# Shaping a nanobody against TonB

An arginine on a helix is the landmark of this site on TonB, a protein of Pseudomonadota that powers nutrient uptake across the outer membrane. The binder is a 120-residue nanobody. All structures and effects here are computed, with each effect judged by comparing predicted interfaces, and nothing is measured.

Target sequence: MQHAFHRALNVAAIAAAMALSQPVFAGNPIKRVDPVYPAEAARAGTTGYVEVEYSVGPDGKVTDVSVVDAKPGRVFVAAAVKAVKQWEFAPGESHGKVKLEFKL

Starting nanobody: QVQLQESGGGLVQAGGSLRLSCAASGSISGMDLIDWDRQAPGKQRELVATIFSLGITNYADSVKGRFTISRDNAKNTVYLQMNSLKPEDTAVYYCNAYEVLDDVRGLDYWGQGTQVTVSS

This is the structural model for those sequences.
Amino acid sequence: MQHAFHRALNVAAIAAAMALSQPVFAGNPIKRVDPVYPAEAARAGTTGYVEVEYSVGPDGKVTDVSVVDAKPGRVFVAAAVKAVKQWEFAPGESHGKVKLEFKL
Amino acid sequence: QVQLQESGGGLVQAGGSLRLSCAASGSISGMDLIDWDRQAPGKQRELVATIFSLGITNYADSVKGRFTISRDNAKNTVYLQMNSLKPEDTAVYYCNAYEVLDDVRGLDYWGQGTQVTVSS
Repeated sequence: MQHAFHRALNVAAIAAAMALSQPVFAGNPIKRVDPVYPAEAARAGTTGYVEVEYSVGPDGKVTDVSVVDAKPGRVFVAAAVKAVKQWEFAPGESHGKVKLEFKL
Repeated sequence: QVQLQESGGGLVQAGGSLRLSCAASGSISGMDLIDWDRQAPGKQRELVATIFSLGITNYADSVKGRFTISRDNAKNTVYLQMNSLKPEDTAVYYCNAYEVLDDVRGLDYWGQGTQVTVSS
């Protein structure tokens, strides 16, 4: 008498779904554009930083930039975001994070 | 266009607490950062606190450990919790929001201000 039909649990399907959700981190950019130092900040001797996160599309171009931290306030934000939006990476979707220093 | 309105100011004794609110007429979830600034009579405007789109905060040294900035995107509101208030905190407090555009300058949105007076 055989009635022990064990349904195999698809544990692999659960693990595969979790693995597919993990981000791919970008390496170094193949094209890096430096931010333009804001003229008012340069005249005032103001220094600081901007830290951003960014997404890289399948073509290696930056698609989204989010400001994580900046000091002082908004002084360098536009310059940093504009520069990073022009960066290019190797093809393949990925994500990155960078802190841009503004020193005179 | 986003309009900002501060509230919650008033007179308080030293050591007391106040919570300021900055209500926006539109969504604040798309702003790159939101600041609280203050200006005391006869002094230059001073940056007090910043909250960034991903939730990281920054504070002036003079208020660090006493003030907390926070936001509620569902209510389009930013808060400044001010504890252990000192007479030196007496000022008009302004909220402002900043949105980066594709050009060199972004868009600024400013509130009208709310008076905070701390008596000894």

Numbering runs sequentially along each chain rather than by an antibody scheme. The arginine is the target's R74, which starts out in salt bridges with the binder's D35 and D108. The binder's CDR2 lies along the target's strand from S66 to A70, while CDR3 follows the helix toward K85. Every mutation is in the binder, and each design is compared with the template, the best design up to that point.

## 1. What does D35→T + L54→R do in CDR1 and CDR2?

Result: The pair is predicted to be helpful and becomes the template. D35 forms a salt bridge with the target's R74, whereas T35 has no lasting partner. L54 rests against the target's S66, while R54 hydrogen-bonds to it and pairs its positive charge with the target's E53. This design alone cannot separate the two effects.

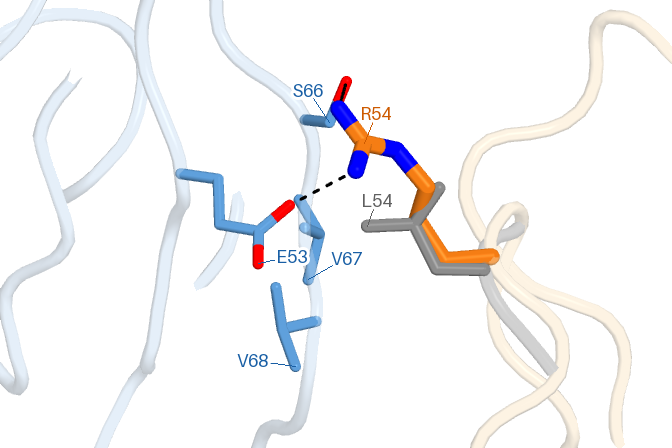
L54→R near the target's E53, S66, V67 and V68, with the old side chain gray, the new one orange and target residues blue. Dashes in these pictures mark polar contacts in a single prediction; the text counts only contacts that most of the models share.

## 2. How does D108→Y in CDR3 fare?

Result: It scores far below the template and is dropped. D108 lies against the target's R74 and forms a salt bridge with it. With tyrosine, the nanobody cannot be placed reliably. Losing the charge partner of R74 is a plausible cause, though added bulk may contribute.

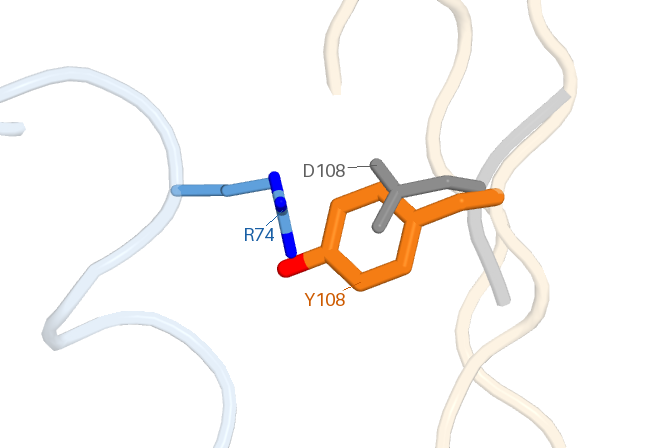
D108→Y laid onto the template's pose, beside the target's R74.

## 3. What follows from Y98→N in CDR3?

Result: The mutation is predicted to be very harmful, so Y98 stays. Its ring lies against the target's R74 and V77, while the small, polar asparagine holds neither. The binder's T35 and D37 pick up polar contacts with R74, but D108 no longer nestles against it, and N58 loses its hydrogen bonds to the target's D69 and A70. The ring seems to steady the wider interface.

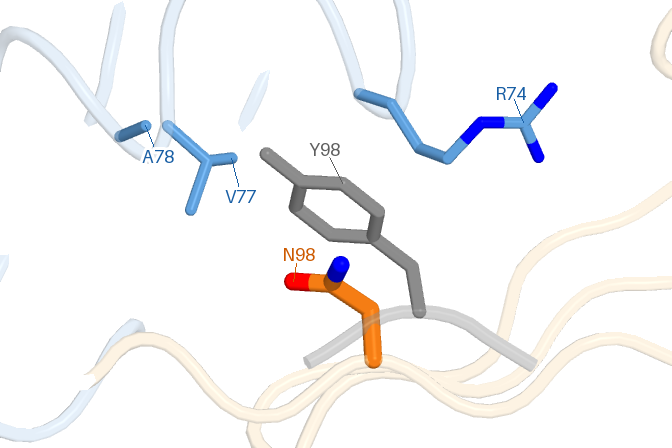
Y98→N with the target's R74, V77 and A78.

## 4. What happens with R54→L in CDR2?

Result: It is predicted to be harmless, with no gain, and R54 stays. The salt bridge to the target's E53 and hydrogen bond to S66 give way to glancing contact with E53, V67 and V68. Since this design is simply the start with D35→T, that mutation probably supplies the first design's gain, although the contacts do not show why.

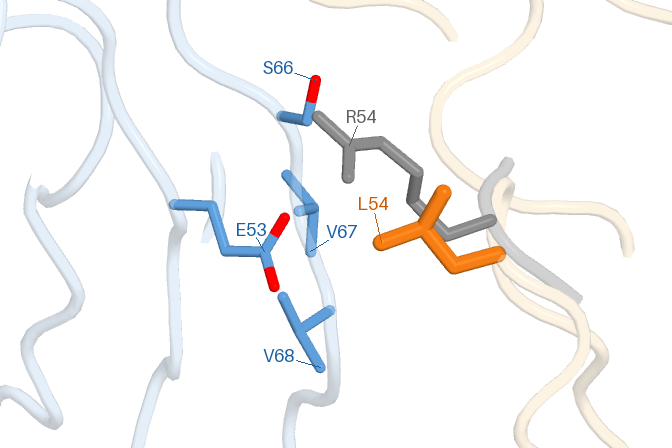
R54→L with the target's E53, S66, V67 and V68.

## 5. How does F52→H in CDR2 compare?

Result: Histidine scores far below the template and is discarded. F52 covers the target's strand from V67 to A70, whereas the H52 design has no dependable docking position. A polar ring may be costly to bury against this largely nonpolar stretch.

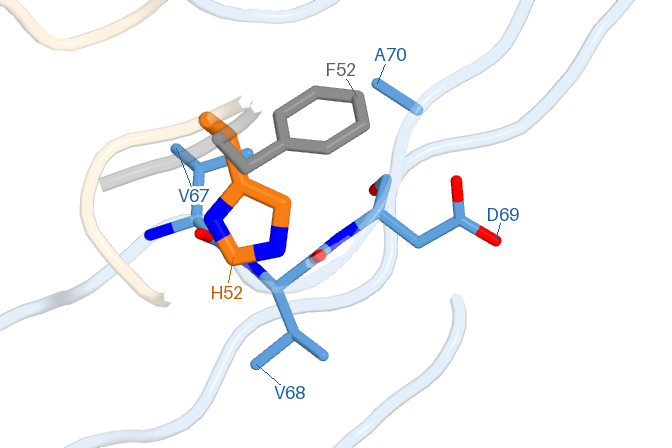
F52→H laid onto the template's pose, with the target's V67 to A70.

## 6. What does N58→H do in CDR2?

Result: This design scores above the template and replaces it. N58 hydrogen-bonds to the target's D69 and the backbone of A70. Histidine keeps the D69 bond and trades the other for contact with the target's K71. Its ring probably offers a useful surface to the lysine's long side chain.

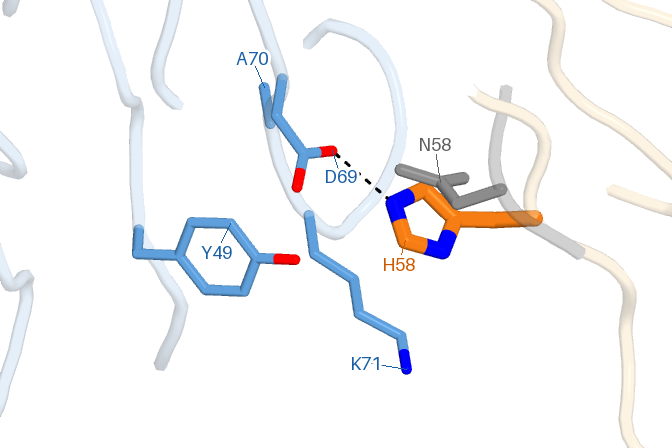
N58→H with the target's Y49, D69, A70 and K71.

## 7. What comes of Y98→R + D102→E in CDR3?

Result: Together they are predicted to be strongly harmful, and neither is kept. R98 only grazes the target's R74 and A78, losing the tyrosine's snug fit with R74 and V77. E102 retains the salt bridge to the target's K85 and also leans against it. The binder's T35, D37 and W110 gain contacts with R74, but D108 loses its salt bridge. The missing ring is the likelier cause, given design 3, but is not isolated here.

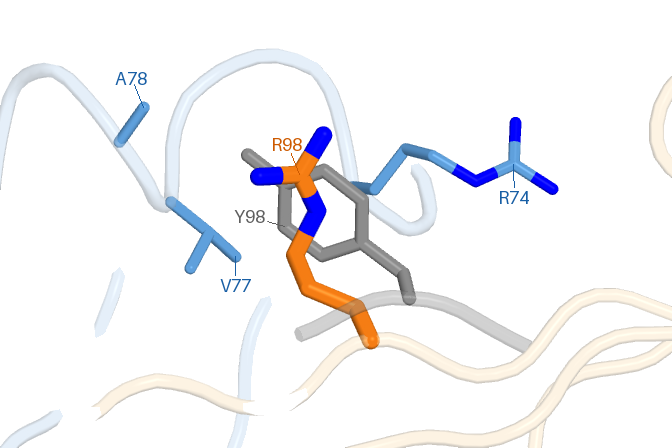
Y98→R with the target's R74, V77 and A78.

## 8. What is the effect of S53→T in CDR2?

Result: It scores level with the template, which keeps S53. In the template, serine just brushes the target's V67, and threonine makes no persistent contact. There appears to be little here to lose.

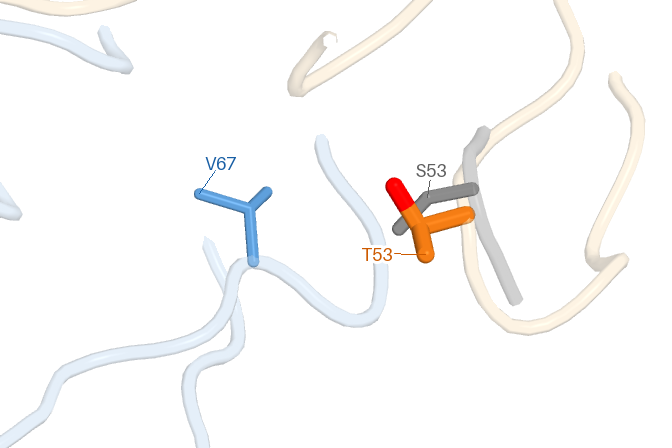
S53→T beside the target's V67.

## 9. How does T50→L in CDR2 turn out?

Result: Leucine is predicted to be harmful, and T50 remains. Both side chains only skim the target's G73, so the contacts leave the drop unexplained.

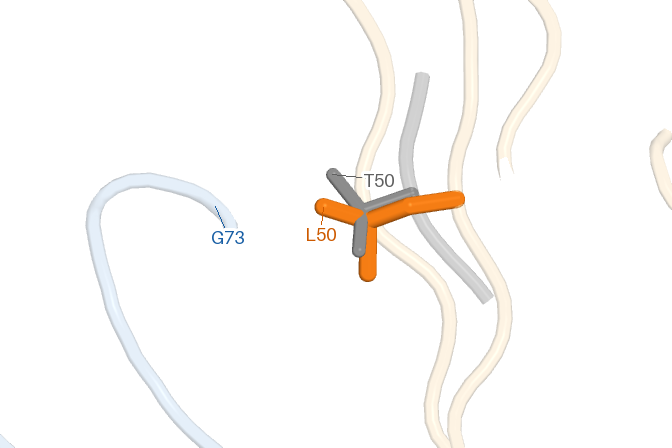
T50→L beside the target's G73.

## 10. What does Y98→F change in CDR3?

Result: The swap is predicted to be neutral and is not adopted. Phenylalanine sits against the target's R74 and V77 just as tyrosine does. Set beside the asparagine and arginine designs, this suggests that the aromatic ring matters and its hydroxyl is dispensable.

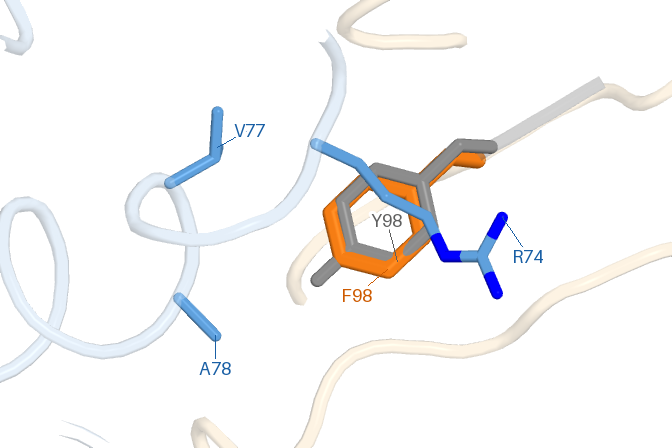
Y98→F with the target's R74, V77 and A78.

## 11. How does D103→Y + D108→K fare in CDR3?

Result: The combination scores far below the template and is set aside. D103 has no regular partner, while Y103 reaches the target's K85, and the binder's D102 loses its salt bridge to that lysine. K108 still touches the target's R74, but the salt bridge becomes a meeting of positive charges. Repulsion would fit design 2, though either mutation could contribute.

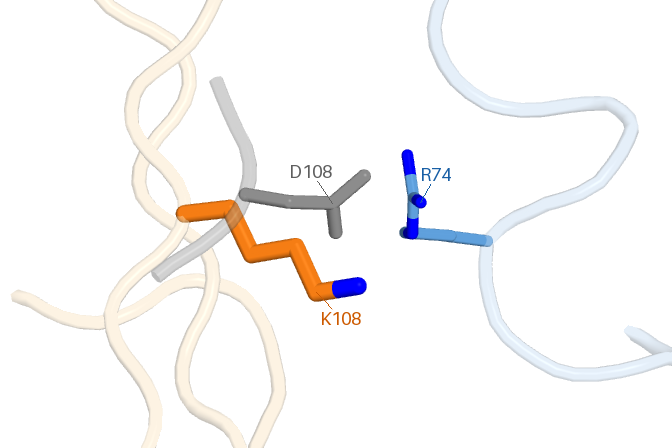
D108→K beside the target's R74.

## 12. What happens with F52→L in CDR2?

Result: Leucine is predicted to be helpful and enters the template. Where phenylalanine spans the target's V67 to A70, leucine rests on D69 alone, and the binder's framework residue L47 now meets the target's P72. A smaller nonpolar side chain may let the nanobody settle more closely against that loop.

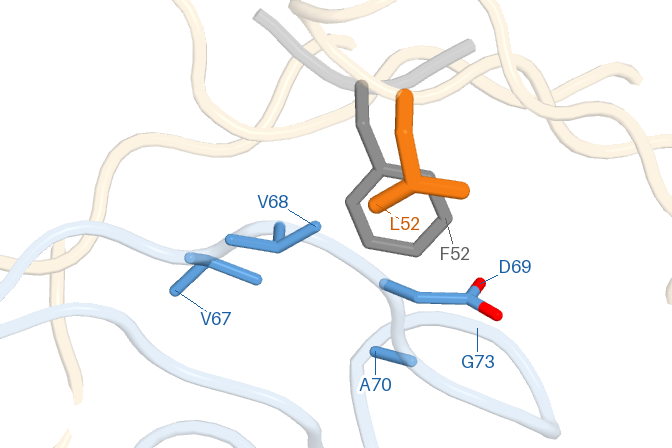
F52→L with the target's V67 to A70 and G73.

## 13. What follows from L52→Q in CDR2?

Result: This design falls far below the template, so L52 stays. Leucine lies against the target's D69, but with glutamine the prediction finds no trustworthy arrangement. The two are similar in size, so, as with histidine, polarity is the likely problem.

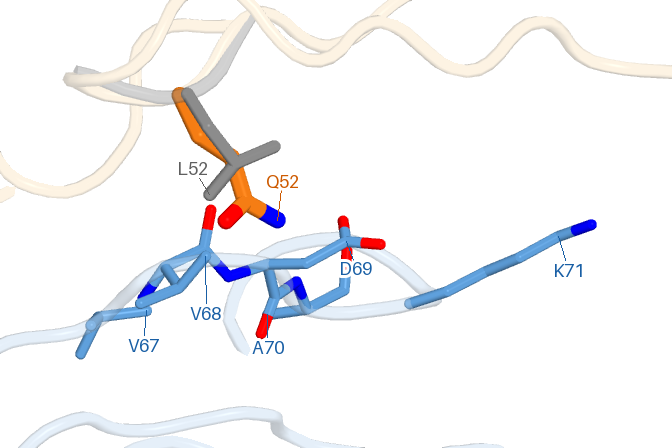
L52→Q laid onto the template's pose, with the target's V67 to K71.

## 14. How does H58→N in CDR2 compare?

Result: The reversion is predicted to be very harmful and is rejected. Asparagine keeps the hydrogen bond to the target's D69 and regains the one to the A70 backbone, but gives up K71. The gap is wider than in design 6, suggesting that histidine matters more once the binder carries L52.

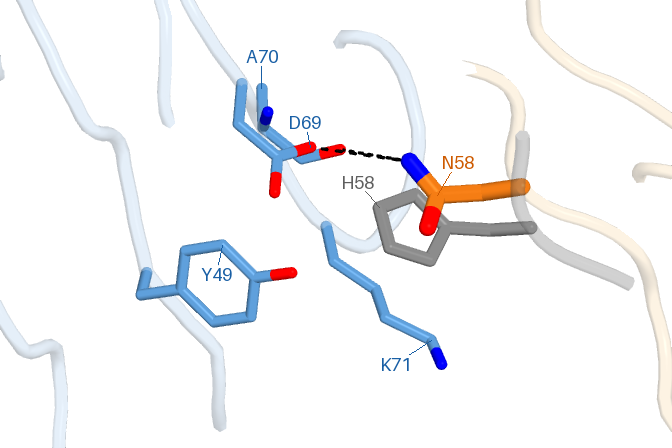
H58→N with the target's Y49, D69, A70 and K71.

## 15. What does I56→T do in CDR2?

Result: It is predicted to be harmless, and the template is unchanged. Isoleucine sits against the target's D69, while threonine only brushes V68 and D69. Close contact here seems to add little.

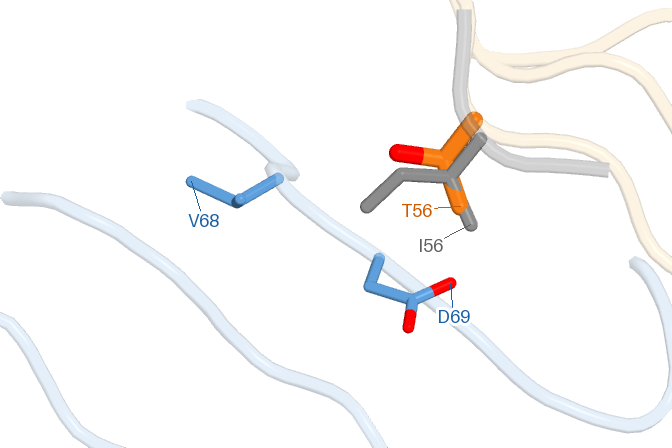
I56→T with the target's V68 and D69.

## 16. What comes of L33→I + S53→I in CDR1 and CDR2?

Result: The pair scores on a par with the template and is not carried forward. I33 preserves leucine's contacts with the target's G73 and R74, and I53, like serine, merely grazes the target's V67. The binder's V100 loses touch with the target's V77, at no evident net cost.

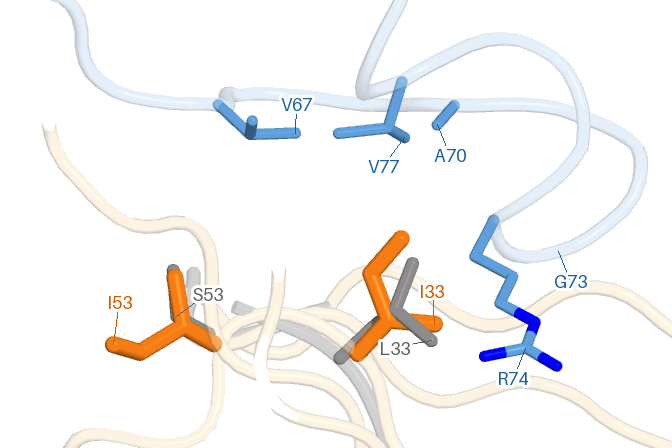
L33→I + S53→I with the target's V67, A70, G73, R74 and V77.

## 17. What is the effect of R54→L in CDR2 on the current template?

Result: Here it scores far below the template, and R54 is retained. The salt bridge to the target's E53 and hydrogen bond to S66 vanish, and leucine finds no stable contact. The same mutation is neutral in design 4, before the binder gains H58 and L52. With less of the strand covered by position 52, the arginine may have become a needed anchor.

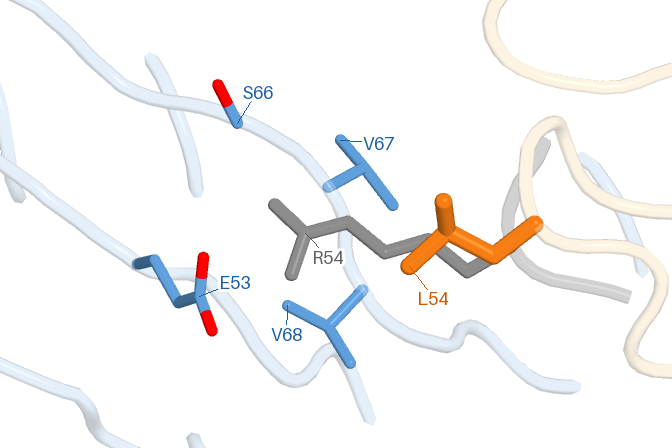
R54→L with the target's E53, S66, V67 and V68.

## 18. How does V104→D in CDR3 turn out?

Result: Aspartate scores above the template and is kept. Valine only skims the target's A78 and K82, whereas D104 lies against K82 and forms a salt bridge with K85. The binder's D102 swaps its own K85 salt bridge for a backbone hydrogen bond. An added negative charge plausibly suits this lysine-bearing stretch of helix.

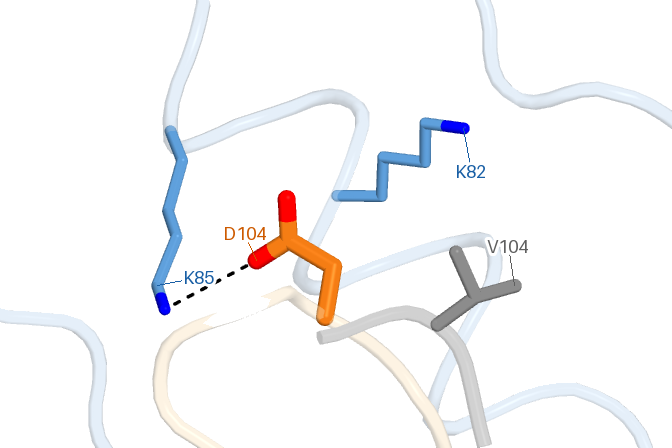
V104→D with the target's K82 and K85.

## What does this target want from a binder?

Design 18 is the best overall. It carries D35→T + F52→L + L54→R + N58→H + V104→D and scores far above the start, with a confidently predicted interface.

Final nanobody: QVQLQESGGGLVQAGGSLRLSCAASGSISGMDLITWDRQAPGKQRELVATILSRGITHYADSVKGRFTISRDNAKNTVYLQMNSLKPEDTAVYYCNAYEVLDDDRGLDYWGQGTQVTVSS

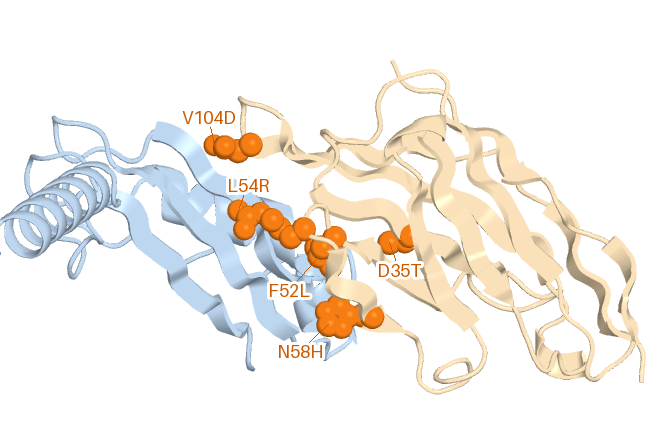
The final complex, with the target pale blue, the binder pale orange and side chains that differ from the start as orange spheres.

Around the target's R74, the predictions favor an aspartate at binder position 108 and an aromatic ring at 98, either tyrosine or phenylalanine, that also covers the target's V77. A further acid at binder position 35 appears unnecessary. Along the helix, they favor D104 facing the target's K82 and K85.

On the strand side, they favor a nonpolar residue at binder position 52, with leucine ahead of phenylalanine. They also favor H58 against the target's D69 and K71, and R54 against its E53 and S66, both especially in the later templates. Binder positions 33, 53 and 56 tolerate the substitutions tried.

The predictions argue against polar side chains at binder position 52, leucine at 50, removing the ring at 98, and replacing the acid at 108.